Design review of an antibody Fv against a Deinococcus VRR-NUC domain protein

The starting design is an antibody Fv that sits mainly along one helix of its target, a VRR-NUC domain-containing protein from Deinococcus. Every structure and outcome described here is computed, and none comes from a binding measurement.

Target sequence: MPLTEAETEAQISDILKRHHWYPVKTDAALVIRGRGRVPRSHIPLGFPDMTYLLALPGTSLCLAALVETKTLKGKLRDSQTARHAELKDLYDLHVHVLRDPAQALALVTEAQRVLGMLKAGLP

Starting design: VH: QVQLVQSGAEVKKPGESLKISCKGSGYTFTDYFIGWVRQKPGKGLEWVGIIHSGENIIRYSPSFQGLVTFSADKSSSTAYLQWSSLQASDTAIYYCARINLPFFAWAMDVWGQGTTVTVSS VL: QSVLTQPPSASGTPGQRVTISCSGGSSDIDIDKVNWYQQLPATAPKLLIYNNNKRPSGVSDRFSGSKSGTSASLAISGLQSVDEADYFCAAYDDNSSPILFGGGTKLTVL

Here is the predicted structure of the unmutated complex.
Amino acid sequence: MPLTEAETEAQISDILKRHHWYPVKTDAALVIRGRGRVPRSHIPLGFPDMTYLLALPGTSLCLAALVETKTLKGKLRDSQTARHAELKDLYDLHVHVLRDPAQALALVTEAQRVLGMLKAGLP
Amino acid sequence: QVQLVQSGAEVKKPGESLKISCKGSGYTFTDYFIGWVRQKPGKGLEWVGIIHSGENIIRYSPSFQGLVTFSADKSSSTAYLQWSSLQASDTAIYYCARINLPFFAWAMDVWGQGTTVTVSS
Amino acid sequence: QSVLTQPPSASGTPGQRVTISCSGGSSDIDIDKVNWYQQLPATAPKLLIYNNNKRPSGVSDRFSGSKSGTSASLAISGLQSVDEADYFCAAYDDNSSPILFGGGTKLTVL
Repeated sequence: MPLTEAETEAQISDILKRHHWYPVKTDAALVIRGRGRVPRSHIPLGFPDMTYLLALPGTSLCLAALVETKTLKGKLRDSQTARHAELKDLYDLHVHVLRDPAQALALVTEAQRVLGMLKAGLP
Repeated sequence: QVQLVQSGAEVKKPGESLKISCKGSGYTFTDYFIGWVRQKPGKGLEWVGIIHSGENIIRYSPSFQGLVTFSADKSSSTAYLQWSSLQASDTAIYYCARINLPFFAWAMDVWGQGTTVTVSS
Repeated sequence: QSVLTQPPSASGTPGQRVTISCSGGSSDIDIDKVNWYQQLPATAPKLLIYNNNKRPSGVSDRFSGSKSGTSASLAISGLQSVDEADYFCAAYDDNSSPILFGGGTKLTVL
């Protein structure tokens, strides 16, 4: 049977955790507050479901990857499309839309390249 | 130096089984996909599928689903391509390649020398 | 089944610039993350260009890649007789199977 979105997200997280990434669920959920519906955690609607963090050894900083998980044929909601565009256009932040857990290994590869560049540039 | 060394040429008859190998060296074998590619005589390249031994991920091209089996031995850094019943149409050179994922590109950056498989009665 | 279309042959004389095209077709196929492979006679393929326009270490800057819409191109400048080979594009599509190969282009150096 094809994977659900939740199963795909869980497998991506499992792969990334084995490679020392820390998964954070960063999706917004609407709650009733006062007389309206607002995001529960003040995260804007359409923000990527997951943020994965990886340490930069020898520093106080980390890498972050913004990930939206979809099924193979799943489409972004209008709020997600708008948020991804805002993140890109105003902040130069890229959201990775992942549909197959195997794609998580590309984030691992990208991080290894960045860490290698930092080591080559540090005394 | 990163290398992929494949097993030697095979001459088989229709209906026979076969298992060919691809041994990696010079890198952490379990960190990368191995892709299998078929090239029939005088023809182009066809993707057969991929295997990642570290994460136990296998994906077959739809054209090969059910016709071949991938496996790997992590202790010997070796990937295998296997048929249970060869057909004459399986006659081809079979390459393995290491797949790197820079910028989410699925790049076959190191190739084995190929294993020639001939299936004839 | 998605198809990448290449011309079956191309030719040029030494010193010329030759381009080889790769197209995802007219239907809903949007090719992305195009790689190019060179296959010299009787040898294994070799990665020539990845991610549309990036060269691996050791590949001559005479080879360049580009992508525009649903089409990609490999360009070879300063053509040399050693460039006589088969050239294959391969594409990754975020919405489908990860790898498709083009049919290949046989480049002849006259």

Binder residues carry the prefix H: for the heavy chain or L: for the light chain, and target residues have no prefix. Numbering runs sequentially along each chain rather than following an antibody scheme.

The heavy chain makes most of the contact. H:Phe33, H:His52 and H:Ile57 cover Ala102 and Leu105 near the start of the helix. CDR-H3 follows the helix toward Arg113 with H:Leu101, H:Phe103, H:Phe104 and H:Trp106. Around these, H:Glu55 pairs with Arg18 on another helix, H:Arg59 pairs with Asp100 in a loop, and L:Tyr92 forms a hydrogen bond to Gln103. Each round makes one substitution in the running best and is compared with it.

Round 1 makes H:F104W in CDR-H3, which ranks far lower than the starting design. H:Phe104 lies against His96, Leu98, Ala106 and Leu107, a mostly nonpolar patch where a strand runs beside the helix. Tryptophan keeps these neighbors and also reaches Gln103, so lost contact does not explain the result. The larger ring may simply fit the space less well. Phenylalanine stays.

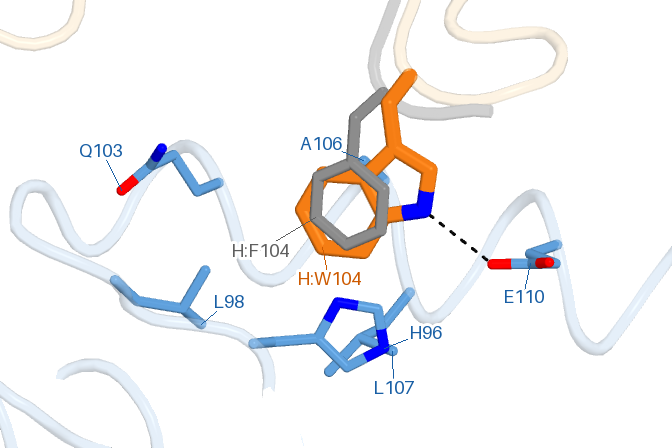
H:F104W near His96, Leu98, Gln103, Ala106, Leu107 and Glu110, with the old side chain in gray, the new one in orange and target residues in blue. Here and below, any dashes link polar atoms that lie close in one sampled model; a bond that most other predictions lack is treated as absent in the text.

Round 2 tries H:L101N, also in CDR-H3, and it is computed to be favorable. Leucine touches Leu105 and Ala106, whereas asparagine touches Ala106 and Thr109, a turn farther along the helix. Elsewhere, L:Asp94 gains a hydrogen bond to Gln103. Asparagine makes no hydrogen bond of its own to the target, so the benefit may come from the shifted packing or the new light-chain contact more than from polarity. This design becomes the running best.

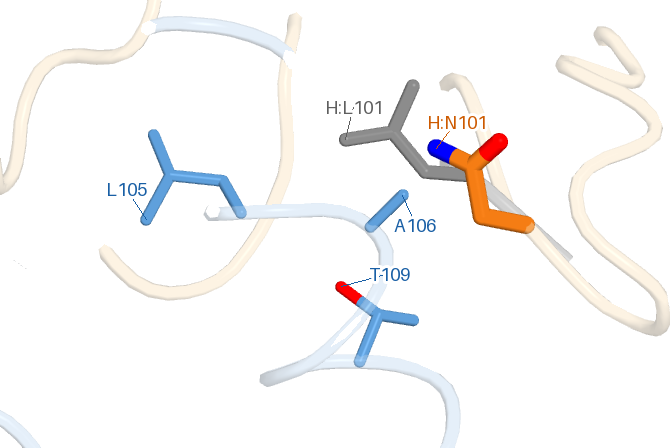
H:L101N beside target residues Leu105, Ala106 and Thr109.

In round 3, L:P98R in CDR-L3 ranks higher. Neither proline nor arginine has a lasting contact with the target, but the surroundings change. H:Phe104 now meets Glu110, H:Trp106 meets Ala106, and L:Asp94 bonds to Gln103 through its backbone in place of its earlier hydrogen bond. Removing the rigid proline may let the loop and its neighbors settle differently, though the contacts show no direct cause. L:Arg98 is carried forward with H:Asn101.

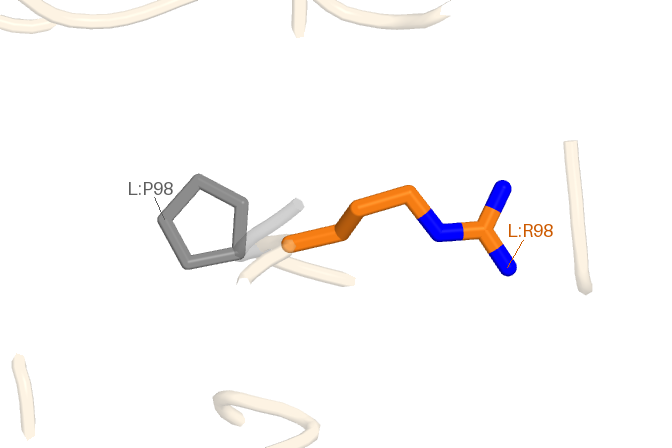
L:P98R, with no target residue close enough to be drawn.

Round 4 introduces H:E55P in CDR-H2, and the computed effect is strongly unfavorable. Glutamate forms a salt bridge with Arg18 and a hydrogen bond to His19 while resting against Ile15 and Leu105, so it links the two helices. With proline, the prediction cannot place the Fv on the target reliably. Proline can supply neither polar interaction and also restricts the backbone, and either change could be responsible. Glutamate is kept.

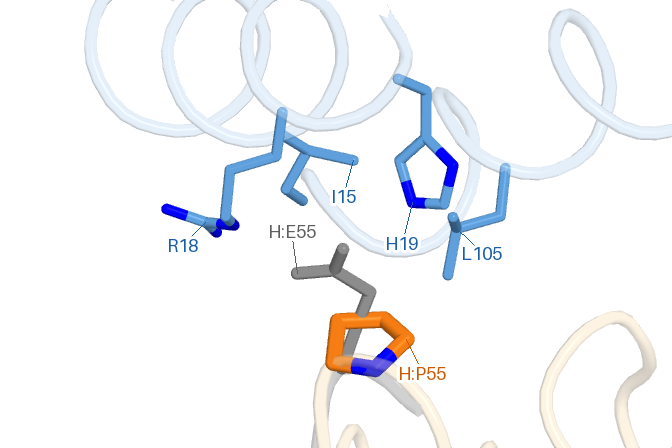
H:E55P laid onto the earlier design's pose, with Ile15, Arg18, His19 and Leu105.

H:F103P, in round 5, ranks much lower than the running best. H:Phe103 in CDR-H3 makes a backbone hydrogen bond to Glu110 and leans its ring on Arg113. Proline still touches Arg113, but the hydrogen bond disappears, as expected for a residue with no backbone NH to donate. Next door, H:Phe104 loses His96, Ala106 and Leu107. The likely reading is that the backbone here holds the loop in position for its neighbor to pack. The substitution is dropped.

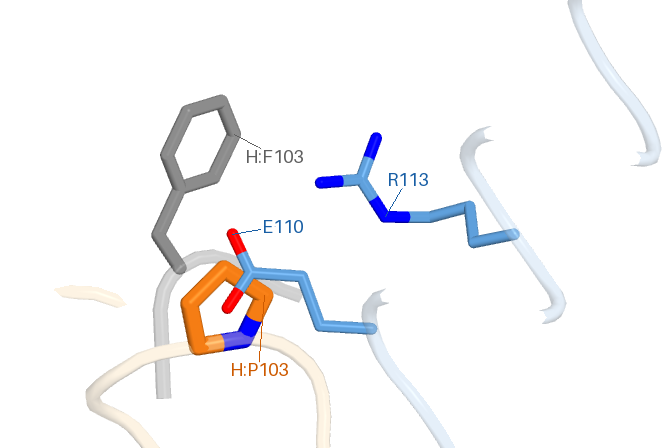
H:F103P next to Glu110 and Arg113.

Round 6 returns to heavy position 101 with H:N101I, which is computed to be favorable. Isoleucine touches Ala106 and Thr109, just as asparagine does, while H:Trp106 gives up its contact with Ala106. A branched nonpolar side chain plausibly suits the methyl groups of these target residues without the cost of burying an amide. Since leucine ranks below asparagine, hydrophobicity alone cannot be the rule, and a shape that reaches Thr109 seems to matter. The running best now carries H:Ile101 and L:Arg98.

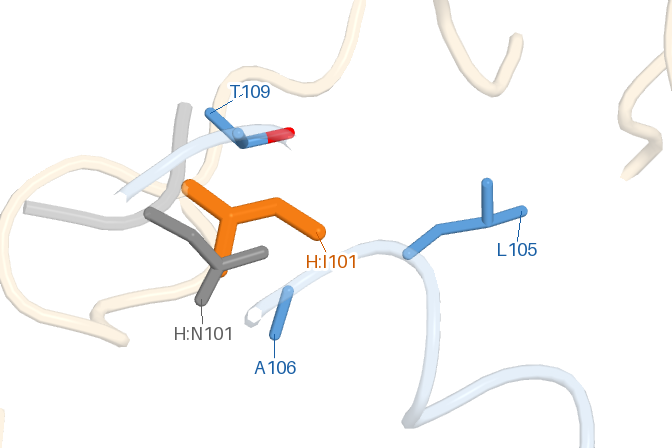
H:N101I with Leu105, Ala106 and Thr109 of the target.

In round 7, H:H52F in CDR-H2 ranks far lower. Both rings touch Leu105. With phenylalanine, H:Asp31 gains a backbone hydrogen bond to Thr109 and contact with Gln112, H:Tyr32 reaches Thr109, and H:Phe104 loses Glu110. These changes suggest that the slightly larger ring shifts how the Fv sits, but they do not clearly account for so large a drop. Added contacts evidently need not mean a better design, and histidine remains.

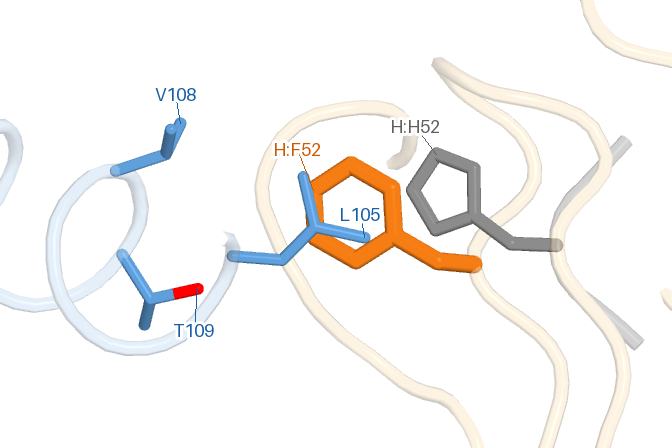
H:H52F shown with Leu105, Val108 and Thr109.

Round 8 makes L:S97E in CDR-L3, a change computed to be strongly unfavorable. Serine sits against Asp100 and forms a hydrogen bond to it. Glutamate reaches Leu72 but replaces that bond with a negative charge close to the negative Asp100. The hydrogen bonds from L:Asp94 to Gln103 and from L:Asn95 to Arg99 also vanish. Repulsion and extra length probably combine to unsettle the loop, and the running best keeps serine.

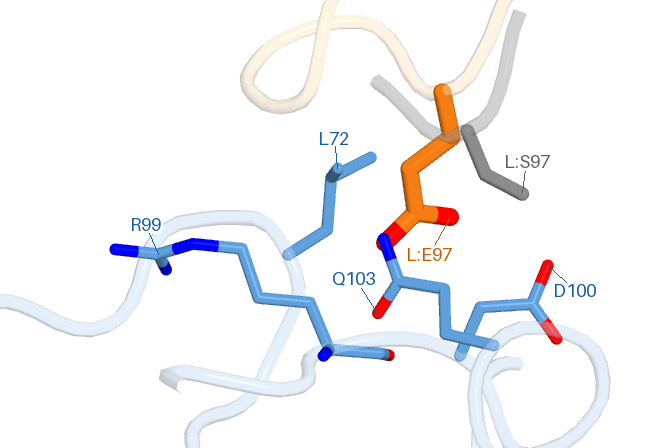
L:S97E among Leu72, Arg99, Asp100 and Gln103.

Round 9 puts the shorter acid at the same position, L:S97D, and it ranks lower. Aspartate still touches Asp100, again with like charge and without serine's hydrogen bond, but the neighboring bonds survive. That may be why the penalty is smaller than for glutamate. Together the two rounds suggest that this position needs a hydrogen-bond donor and tolerates negative charge poorly. Serine stays.

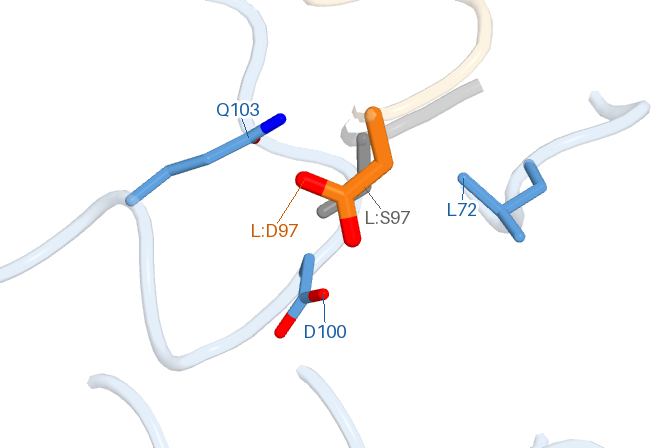
L:S97D near Leu72, Asp100 and Gln103.

For round 10 the substitution is H:F33Y in CDR-H1, and the result is computed to be unfavorable. Tyrosine preserves phenylalanine's contacts with Ala102 and Leu105 and adds a hydrogen bond to the backbone of Ala102, while H:Arg59 also comes to touch Ala102. The contacts alone do not explain the decline. One possibility is that seating a hydroxyl against this nonpolar surface costs more than the new bond returns. Tyrosine is not adopted.

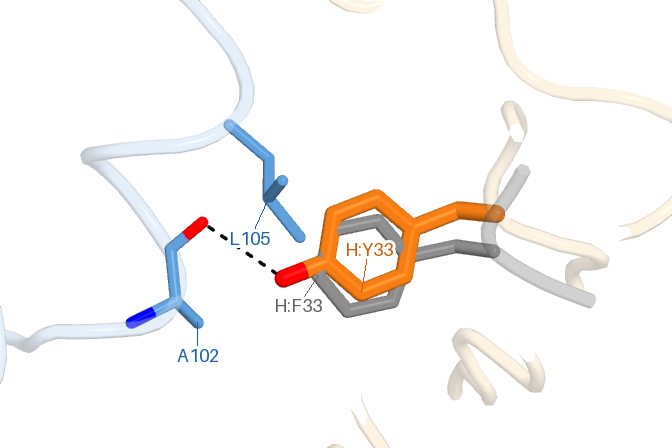
H:F33Y beside Ala102 and Leu105.

L:Y92N, the CDR-L3 substitution of round 11, ranks lower. Tyrosine both lies against Gln103 and forms a hydrogen bond to it. Asparagine has no lasting target contact, and the backbone bond from L:Asp94 to Gln103 is lost too. Although asparagine can form hydrogen bonds, it appears too short to make one here, and it has no ring to support the glutamine side chain. Tyrosine is retained.

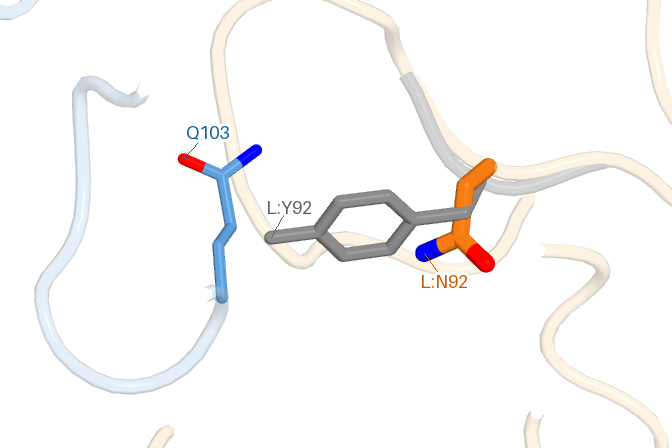
L:Y92N with target residue Gln103.

Round 12 tries H:F33L, which is computed to be unfavorable. Leucine keeps Leu105 but no longer reaches Ala102. Its neighbors rearrange: H:Trp106 touches Ala102, H:Ile101 touches Leu105 and H:Arg59 presses closer to Asp100, while H:Glu55 loses Leu105. These adjustments apparently do not make up for the missing ring. With tyrosine also ranking lower, the position seems to want an aromatic group broad enough to span Ala102 and Leu105 but without a polar tip. Phenylalanine stays.

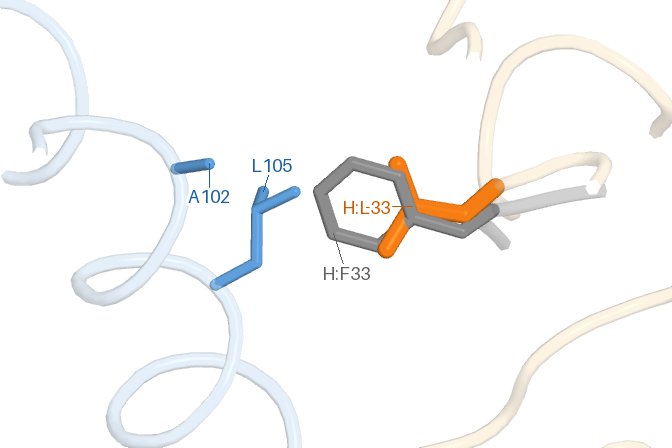
H:F33L next to Ala102 and Leu105.

In round 13, H:R59Y in CDR-H2 ranks far below the running best. Arginine forms a salt bridge with Asp100, whereas tyrosine only grazes that residue. H:Trp106 gains contact with Ala102, which evidently does not compensate. The loss of a long, positively charged partner for the carboxylate is the likely cause, and arginine is kept.

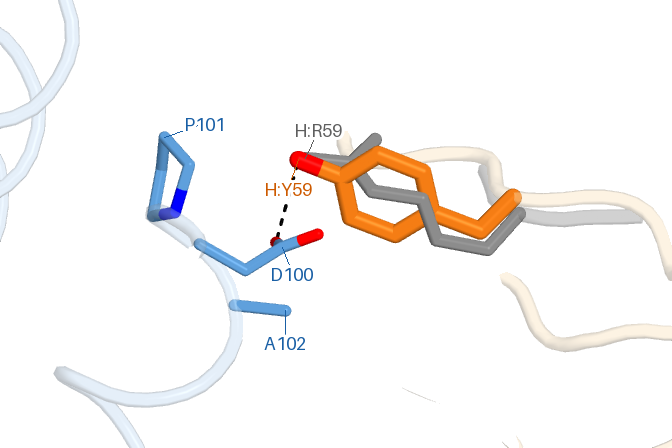
H:R59Y near Asp100, Pro101 and Ala102.

Round 14 makes H:F103E, and the design ranks about level with the running best. Glutamate keeps the backbone hydrogen bond to Glu110 and loses the ring's contact with Arg113, without forming a salt bridge in its place. That so different a side chain is tolerated supports the inference from proline that the backbone does the important work here. The running best is unchanged.

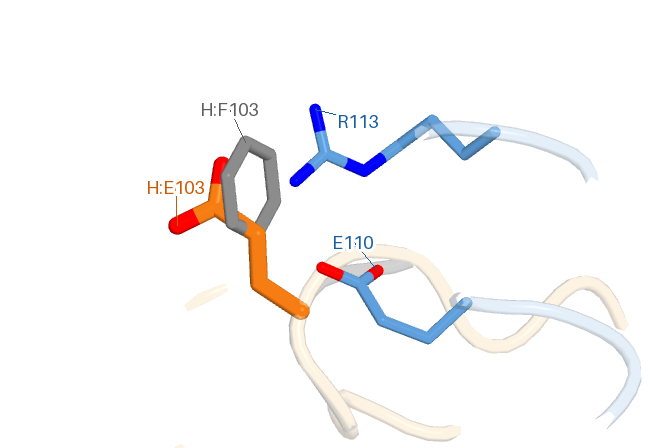
H:F103E with Glu110 and Arg113.

H:F103Y follows in round 15 and is computed to be roughly neutral. Tyrosine retains the backbone bond to Glu110 and the contact with Arg113, and adds a hydrogen bond to that arginine. The extra bond brings no clear gain, perhaps because water competes for it at the edge of the interface. Phenylalanine, glutamate and tyrosine all keep the backbone bond and rank alike, so phenylalanine remains.

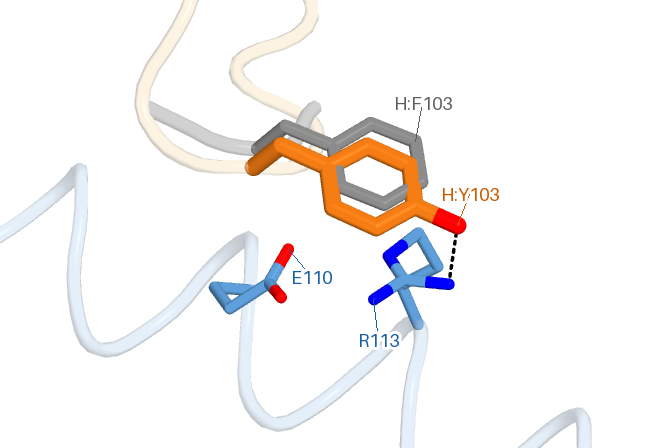
H:F103Y alongside Glu110 and Arg113.

Round 16 makes H:R59F, with a strongly unfavorable computed result. The salt bridge is gone, and the ring makes only faint contact with Asp100. L:Ser97 also switches its hydrogen bond from Asp100 to Gln103, so the aspartate loses its polar partners on both chains. Tyrosine and phenylalanine fare similarly, which points to the missing arginine more than to any detail of the ring. Arginine stays.

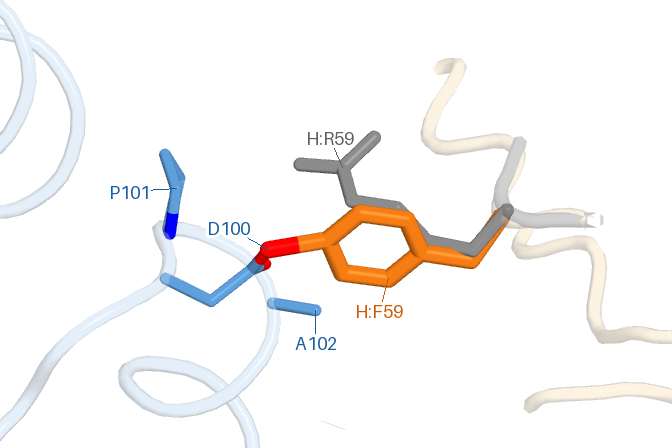
H:R59F shown with Asp100, Pro101 and Ala102.

The best design overall is the one from round 6. It differs from the start by H:L101I, reached by way of asparagine, and L:P98R. It ranks far higher than the starting design, and its interface is predicted with confidence.

Final design: VH: QVQLVQSGAEVKKPGESLKISCKGSGYTFTDYFIGWVRQKPGKGLEWVGIIHSGENIIRYSPSFQGLVTFSADKSSSTAYLQWSSLQASDTAIYYCARINIPFFAWAMDVWGQGTTVTVSS VL: QSVLTQPPSASGTPGQRVTISCSGGSSDIDIDKVNWYQQLPATAPKLLIYNNNKRPSGVSDRFSGSKSGTSASLAISGLQSVDEADYFCAAYDDNSSRILFGGGTKLTVL

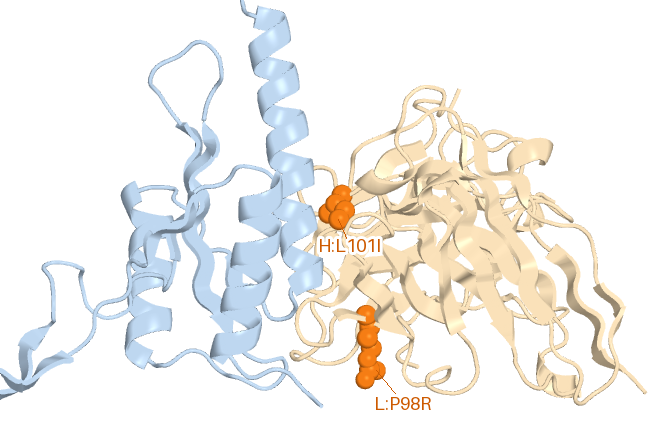
The whole final complex, with the target in pale blue, the binder in pale orange and the side chains that differ from the start as orange spheres.

Against this target, the predictions favor closely fitted, largely nonpolar side chains along the helix: H:Phe33 across Ala102 and Leu105, the compact H:His52 at Leu105, H:Ile101 at Ala106 and Thr109, and H:Phe104 in the patch around His96 and Leu107. Around that core they favor complementary polar partners, with H:Glu55 for Arg18 and His19, H:Arg59 and the small donor L:Ser97 for Asp100, and the long aromatic L:Tyr92 for Gln103. Heavy position 103 accepts varied side chains provided its backbone can bond to Glu110, and light position 98 does better with arginine than proline despite making no lasting target contact. The predictions argue against proline at heavy positions 55 and 103, acids beside Asp100, aromatic replacements for H:Arg59, shorter side chains at H:Phe33 and L:Tyr92, and larger rings at heavy positions 33, 52 and 104, even when those rings add contacts.